Design review of a minibinder against a PTS system IIA component

The target is the PTS system, fructose-specific IIA component/PTS system, nitrogen regulatory IIA component from Verrucomicrobiota, possibly a single domain of it.

Target sequence: MNLAHLLAVDQIVPEMASGEFRGAISELVEHLAAGTLPGSVTKADLVERFLRREELVSTGVGSGVAIPHTFLAGLDRVLTVFGRSRQGIDFGAHDDEPVYFVVLFVVPEAEYQLHLRTLGAIAKLFSGNEVRQRLAAAADAGEIWEILSNRSARAQTAP

Starting binder: DDDDDDDDEVERAYKLFKEAYRENGPKRPPSEIAQELISKFKDNIELLAAINFFLDIFLLKLQ

Computed backbone of the complex, before any changes:
Amino acid sequence: MNLAHLLAVDQIVPEMASGEFRGAISELVEHLAAGTLPGSVTKADLVERFLRREELVSTGVGSGVAIPHTFLAGLDRVLTVFGRSRQGIDFGAHDDEPVYFVVLFVVPEAEYQLHLRTLGAIAKLFSGNEVRQRLAAAADAGEIWEILSNRSARAQTAP
Amino acid sequence: DDDDDDDDEVERAYKLFKEAYRENGPKRPPSEIAQELISKFKDNIELLAAINFFLDIFLLKLQ
């Protein structure tokens, strides 16, 4: 799976400012390009969806990683924003550690099964300590994008 | 090309969730099931992400 197909450089926040969960979600949702949400859904509505979802079970999955996600009717593609925090975010992660890498997803409700492999592959990519260390050392959004795409792009002119 | 641990952890999360839901029926909120599974496997990022995602799927289907 190649994350580069879901994530362009302008969907990367290389220096997140927020230090806590609610601010982090707001910061990433504000980074979504204009016109990507269904007609009547505002960015504020989307933030509220993430806040309500997080009340059920934290999406901070450990080792400095959070993968917040929600389903949304009326989408025809996954929306993604990646953020890196140098200071750490008080996200309420299951291992009680700060979160440094946030991969935010908005998933089309109608075809959720098609995106299951994508979310699994993202989780697997971030489970590697080497990938996380390279992301921490990256200079800017361009370098982050290269690291996230390199697994498939570097190896693949073939299947 | 073996299907990798991605597919295994996703399939594992599905089976774990389905088995827990069948044993308890609709009496337990899916969020309680998810939290219990997460506490058992908290060093496995792939599995925890999959459990989180299946919680949303179960909630969507119950509507």
């Amino acid at each position: 799976m190649n994350l580069a197909h879901l994530l362009a450089v302008d969907q990367i926040v290389p220096e997140m400012a927020s230090g806590e969960f609610r601010g982090a979600i707001s910061e990433l949702v504000e980074h979504l390009a204009a016109g990507t949400l269904p007609g009547s859904v505002t960015k504020a509505d989307l933030v509220e969806r993430f806040l309500r979802r997080e009340e059920l079970v934290s999406t901070g999955v450990g080792s400095g990683v959070a993968i917040p996600h929600t389903f949304l009717a009326g989408l025809d593609r996954v929306l993604t924003v990646f953020g890196r925090s140098r200071q750490g975010i008080d996200f309420g992660a299951h291992d009680d550690e700060p979160v440094y890498f946030v991969v935010l997803f908005v998933v089309p409700e109608a075809e959720y099964q098609l995106h299951l492999r994508t979310l699994g592959a993202i989780a697997k990519l971030f489970s590697g300590n080497e990938v996380r260390q390279r992301l921490a050392a990256a200079a800017d959004a361009g370098e982050i994008w290269e690291i996230l795409s390199n697994r498939s792009a570097r190896a693949q002119t073939a299947p | 090309d073996d299907d990798d641990d991605d597919d295994d952890e996703v399939e594992r999360a599905y089976k774990l969730f389905k088995e827990a839901y069948r044993e308890n029926g609709p009496k337990r909120p899916p969020s309680e099931i998810a939290q219990e599974l997460i506490s058992k496997f908290k060093d496995n990022i792939e599995l925890l992400a999959a459990i989180n995602f299946f919680l949303d799927i179960f909630l969507l289907k119950l509507q």

All structures and outcomes here are model predictions, not experimental findings.

The first variant changes binder Asp5 to Ser and Asp6 to Tyr. Asp5 grazes target Lys124, and Asp6 forms a salt bridge with it. The prediction is essentially unchanged, so the starting design remains the current lead. Ser5 hydrogen-bonds to Lys124 and Tyr6 lies against target Arg117, Gly120 and Lys124, perhaps offsetting the lost salt bridge.

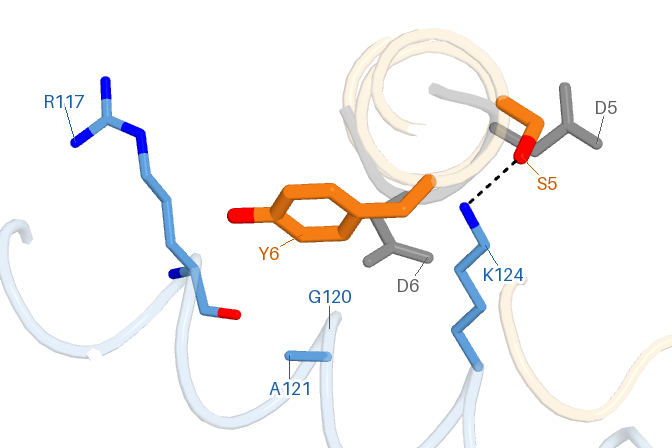
Asp5 to Ser and Asp6 to Tyr, with old side chains gray, new ones orange, and target residues including Arg117 and Lys124 blue. These views use one predicted model apiece and draw its polar contacts as dashes; a bond that most other predictions lack is treated as absent in the text.

Next come Glu46 to Met and Leu55 to Glu, replacing residues that touch target Lys124 and Val57, respectively. The modelled interface deteriorates sharply. No reliable pose emerges to explain this, though a charge beside hydrophobic Val57 could be costly.

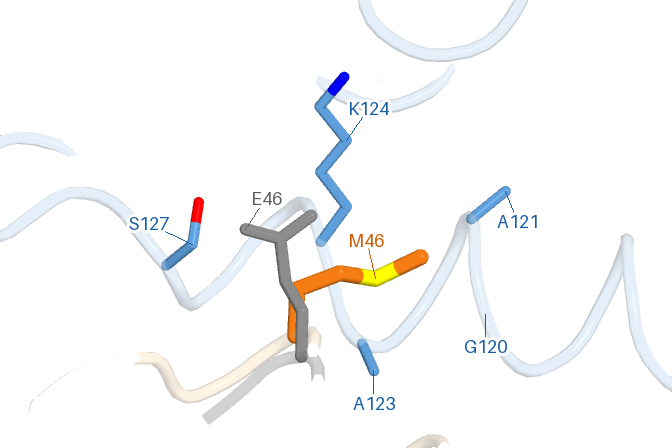
Glu46 to Met near target Gly120, Ala123 and Lys124.

Tyr14 to Arg is paired with Phe53 to Tyr. Tyr14 has no consistent target contact, while Phe53, in the binder's fourth helix, sits among target Phe71, Leu116 and Leu119. The variant comes out ahead in the prediction and becomes the current lead. Tyr53 keeps those neighbors, adds target His69, Tyr112 and His115, and hydrogen-bonds to the Tyr112 backbone. With Arg14 making no steady contact, the new hydroxyl is the likelier cause, although it is not tested alone.

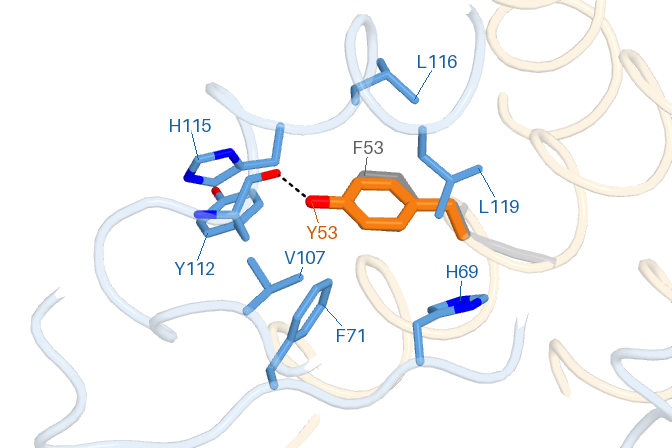
Phe53 to Tyr among target His69, Phe71, Tyr112 and Leu116.

Gln35 to Tyr and Ala49 to Ser alter light contacts: Gln35 brushes target Val57, and Ala49 faces target Val61, Ile67, Leu119 and Ala123. The pair underperforms in silico. The contacts stay the same and offer no explanation, but a polar hydroxyl may suit that hydrophobic patch poorly.

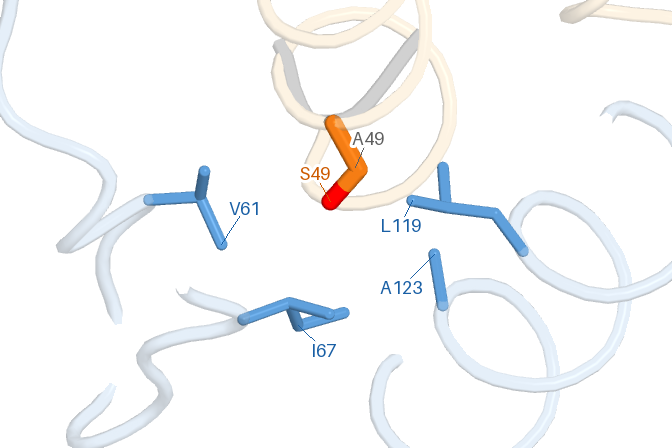
Ala49 to Ser facing target Val61, Ile67, Leu119 and Ala123.

Another variant combines Ala49 to Thr, Ala50 to Phe and Leu55 to Lys. Both alanines graze target Leu119, and Leu55 rests on target Val57. The combination is computed to be strongly unfavorable. Thr49 and Phe50 add packing around Leu119, but binder Val10 loses target Leu116, and Lys55 approaches target Arg53. Crowding and charge repulsion are both plausible.

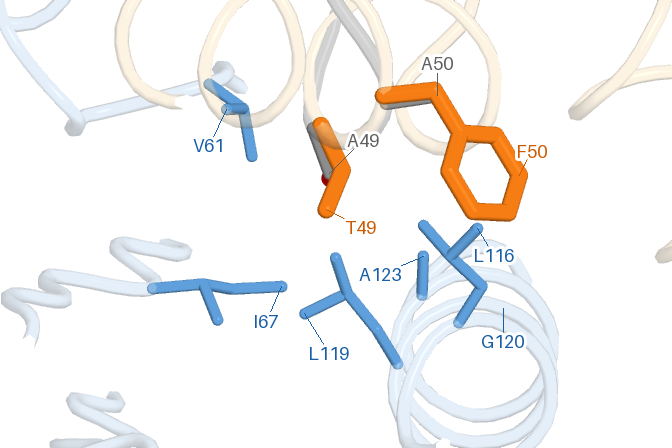
Ala49 to Thr and Ala50 to Phe near target Ile67, Leu119 and Gly120.

Ile45 to Leu, Tyr53 to Lys and Lys61 to Ile span the fourth helix. Ile45 touches the target's Val61 loop and Ser127, Tyr53 fills the pocket beside target Phe71, and Lys61 meets target Tyr112. This variant falls far behind in the prediction. It has no dependable pose; burying a charge in place of the aromatic ring is a likely liability.

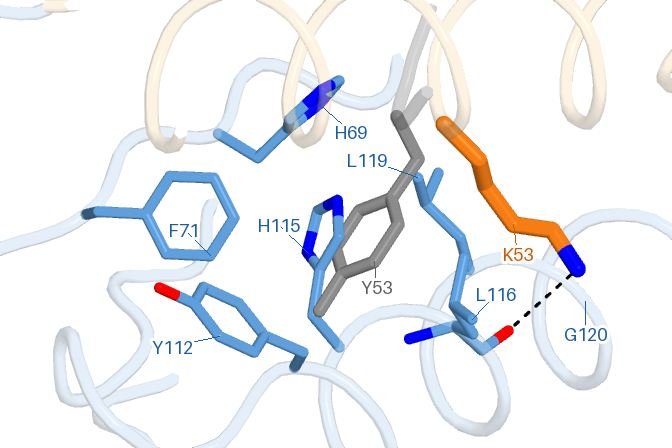
Tyr53 to Lys among target His69, Phe71 and Leu119.

Gln35 to Ala comes with Asn52 to Tyr and Tyr53 to Asn. Gln35 skims target Val57 and Tyr53 occupies its pocket, while Asn52 hydrogen-bonds to target Arg53, Ser58 and His69. The modelled interface deteriorates severely. The binder cannot be placed with confidence, possibly because both a compact polar network and aromatic packing are disrupted.

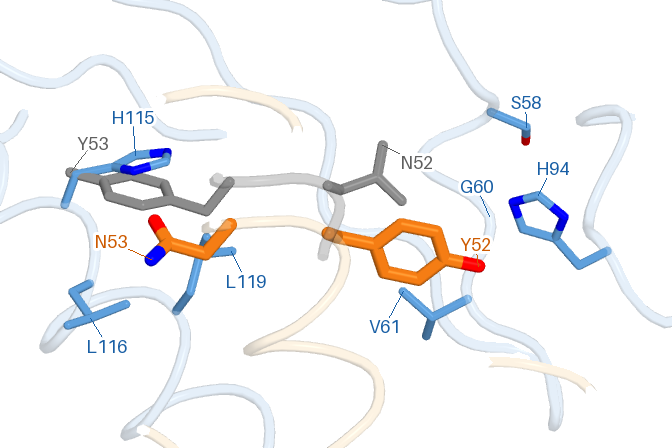
Asn52 to Tyr and Tyr53 to Asn near target Ser58, Val61 and Leu119.

The next mutations are Leu48 to Glu, Asp56 to Thr and Leu60 to Ser. Leu48 touches target Val61 and His94, Asp56 forms a salt bridge with target Arg53, and Leu60 covers target Phe71, Glu109 and Tyr112. The variant underperforms in silico. Thr56 hydrogen-bonds to target Arg53 and His69 without the salt bridge, Glu48 retains only Val61, and Ser60 only Phe71. Any of these losses could contribute.

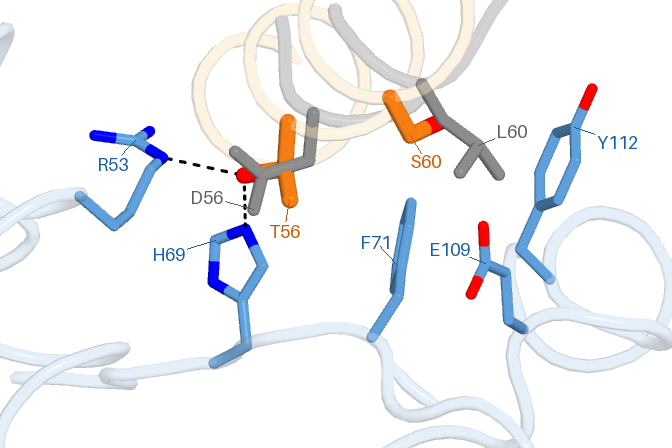
Asp56 to Thr and Leu60 to Ser near target Arg53, Phe71 and Tyr112.

Glu46 to Met returns with Ala50 to Leu. Glu46 lies against target Ala123 and Lys124, and Ala50 just reaches target Leu119. The prediction is level with the current lead, which stays. Both new side chains reach target Gly120, and Leu50 meets target Leu116, without evident benefit. Tolerance of Met46 here suggests that Leu55 to Glu drove the earlier loss.

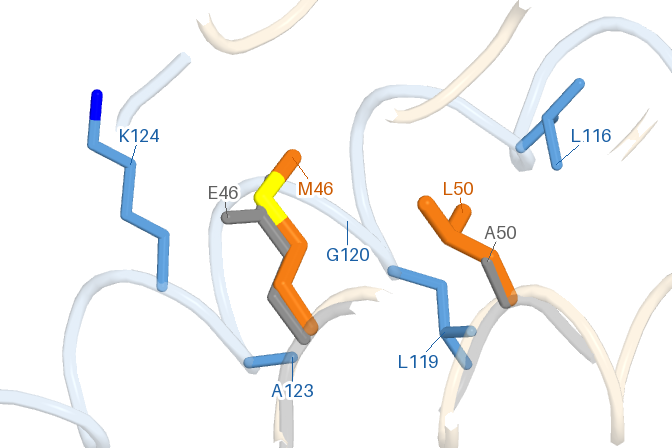
Glu46 to Met and Ala50 to Leu along target Leu116, Gly120 and Lys124.

Ser39 to Glu alters a position off the interface, while Lys61 to Glu alters one touching target Tyr112. The computed result hardly moves, and neither is kept. Glu61 hydrogen-bonds to target Tyr112 and Gln113, but binder Tyr53, Phe54 and Ile57 each lose some packing, which may cancel the gain.

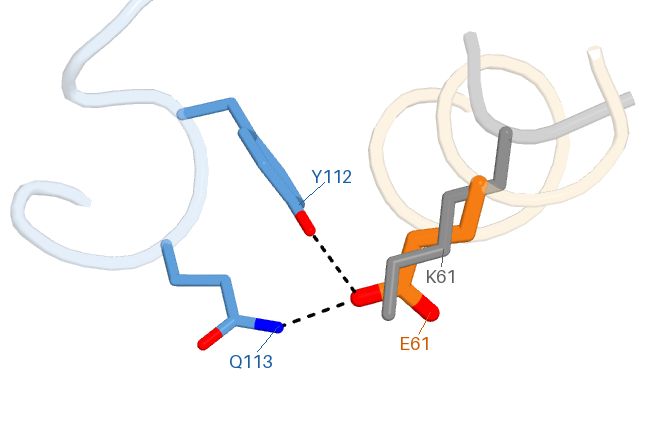
Lys61 to Glu beside target Tyr112 and Gln113.

Asp5 to Glu, Ile38 to Met and Leu48 to Val follow. Asp5 has no stable target contact, Ile38 touches target His94, and Leu48 touches target Val61 and His94. The modelled interface improves, and all three enter the current lead. Met38, in the third helix, spans target Val57 and His94, Val48 keeps Val61, and binder Ser31 gains target Leu56, though some packing is lost elsewhere. Flexible methionine beside a smaller valine may fit these target loops better.

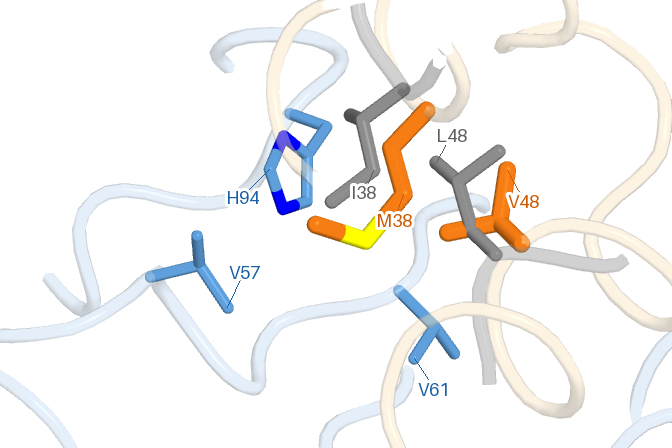
Ile38 to Met and Leu48 to Val against target Val57, Val61 and His94.

Met38 to Pro, Ala49 to Trp and Lys61 to Ala replace, respectively, that spanning residue, the small residue facing target Ile67, and a contact with target Tyr112 and Gln113. The set is computed to be highly unfavorable. Pro38 loses its contacts and Ala61 scarcely reaches Tyr112. Trp49 touches a broad patch including target Ile67, His69 and Leu119, yet binder Val10 loses target Leu116 and Arg117. Tryptophan may wedge the surfaces apart, and proline may distort its helix.

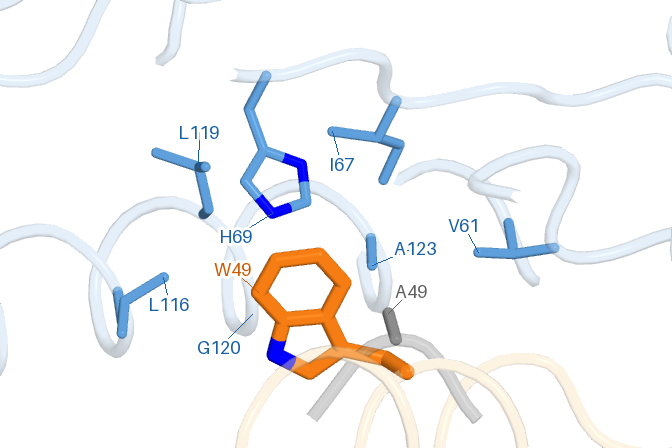
Ala49 to Trp among target Ile67, His69, Leu119 and Ala123.

Ile45 to Lys is tried with Gln63 to Gly. Ile45 nestles against target Val61, Gly62, Ser63 and Ser127, while terminal Gln63 has no regular partner. The variant comes out far behind in the prediction. Lys45 gains target Ala123 but loses Val61 and Ser63, and Gly63 stays unengaged, suggesting that lysine is a poor substitute for isoleucine's branched, nonpolar shape.

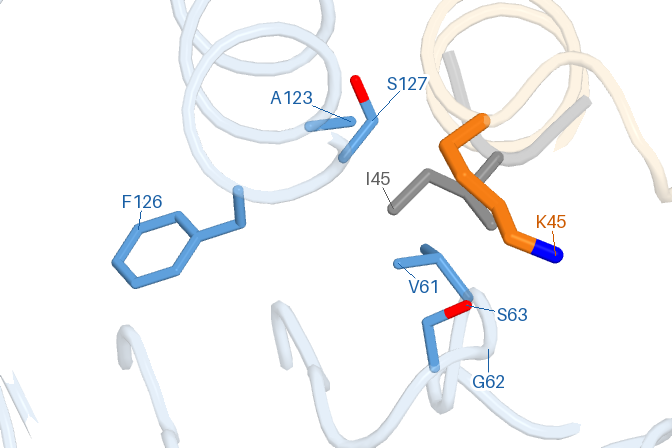
Ile45 to Lys near target Val61, Gly62, Ala123 and Ser127.

Phe54 to Leu, Leu60 to Ile and Lys61 to Glu arrive together. Phe54 brushes target Leu116, Leu60 contacts target Phe71 and Tyr112, and Lys61 contacts target Tyr112 and Gln113. The variant outperforms the current lead in silico and replaces it. Leu54 settles against Leu116, Ile60 keeps the same partners, and Glu61 hydrogen-bonds to Tyr112 and Gln113. Since the earlier Glu61 variant brought no gain, the hydrophobic changes may matter, alone or together with it.

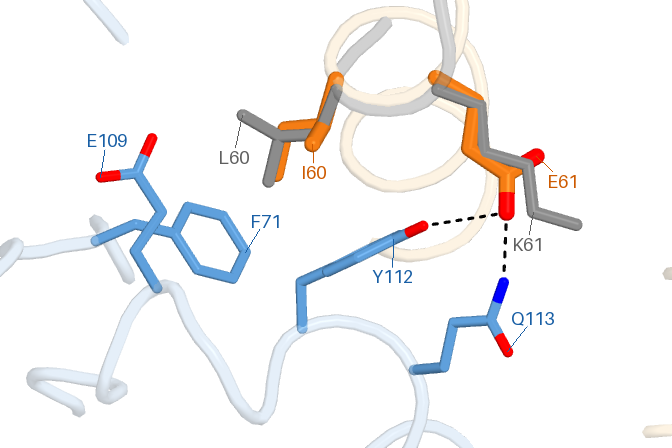
Leu60 to Ile and Lys61 to Glu near target Phe71, Tyr112 and Gln113.

Glu23 to Lys and Phe41 to Tyr change residues with no lasting target contact. The prediction is about the same, and the current lead stands. Neither replacement engages the target, which probably explains the indifference.

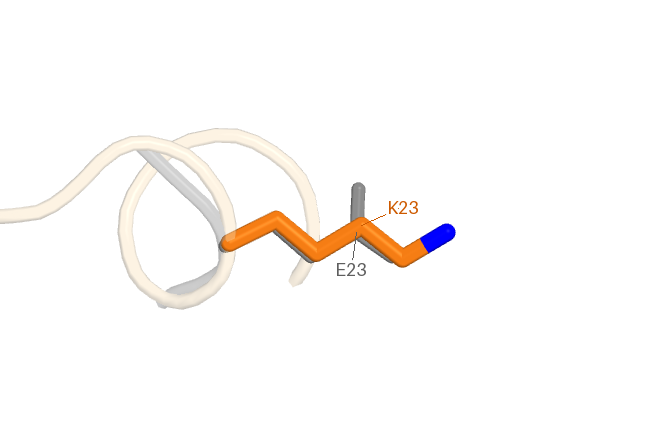
Glu23 to Lys, with no target residue close enough to draw.

Gln35 to Asn joins Glu36 to Asp and Lys42 to Arg. Gln35 now hydrogen-bonds to target His94, Lys42 grazes it, and Glu36 has no steady partner. The variant roughly ties in silico and is not adopted. Asn35 shifts to target Val57 and Arg42 skims target His94, Asp95 and Asp96, apparently an even trade at the rim.

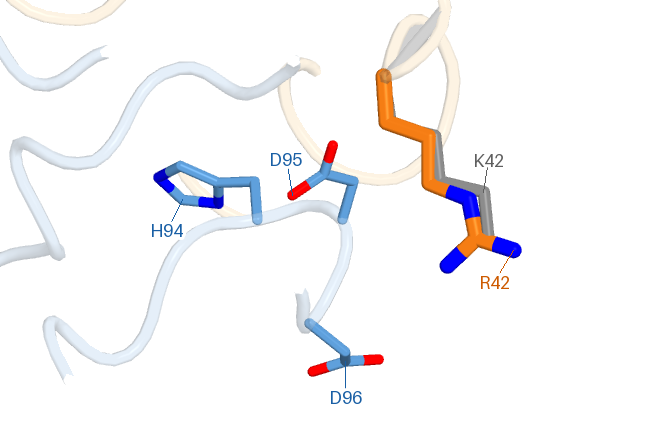
Lys42 to Arg near target His94, Asp95 and Asp96.

The best design carries Asp5 to Glu, Tyr14 to Arg, Ile38 to Met, Leu48 to Val, Phe53 to Tyr, Phe54 to Leu, Leu60 to Ile and Lys61 to Glu. It comes out far ahead of the start in the prediction, with a confidently modelled interface.

Final binder: DDDDEDDDEVERARKLFKEAYRENGPKRPPSEIAQELMSKFKDNIELVAAINYLLDIFLIELQ

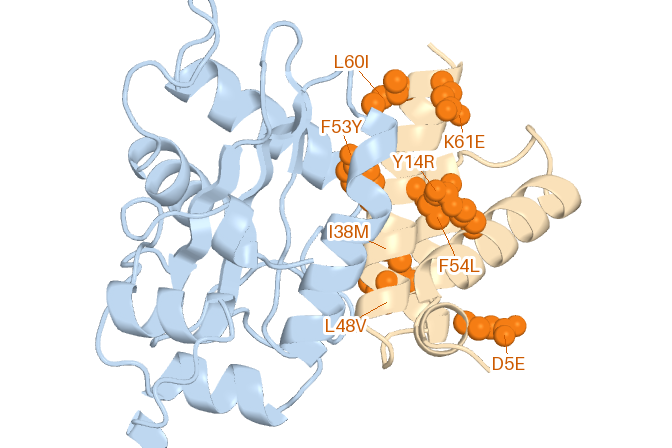
The final complex, with the target pale blue, the binder pale orange and changed side chains as orange spheres.

The predictions favor an interface carried by the binder's fourth helix. At its center, Tyr53 combines aromatic packing with a hydrogen bond to the target's Tyr112 backbone, while polar Asn52 and acidic Asp56 engage target Arg53. Nonpolar Met38, Ile45, Val48 and Leu55 cover the target's Val57 and Val61 region, Leu54 meets target Leu116, and Ile57, Ile60 and hydrogen-bonding Glu61 gather around target Tyr112.

The predictions also favor keeping binder Ala49 small and avoiding charges at binder positions 45, 48 and 55, proline at 38, and loss of the ring at 53. These preferences are inferred from combined mutations, so no individual effect is established.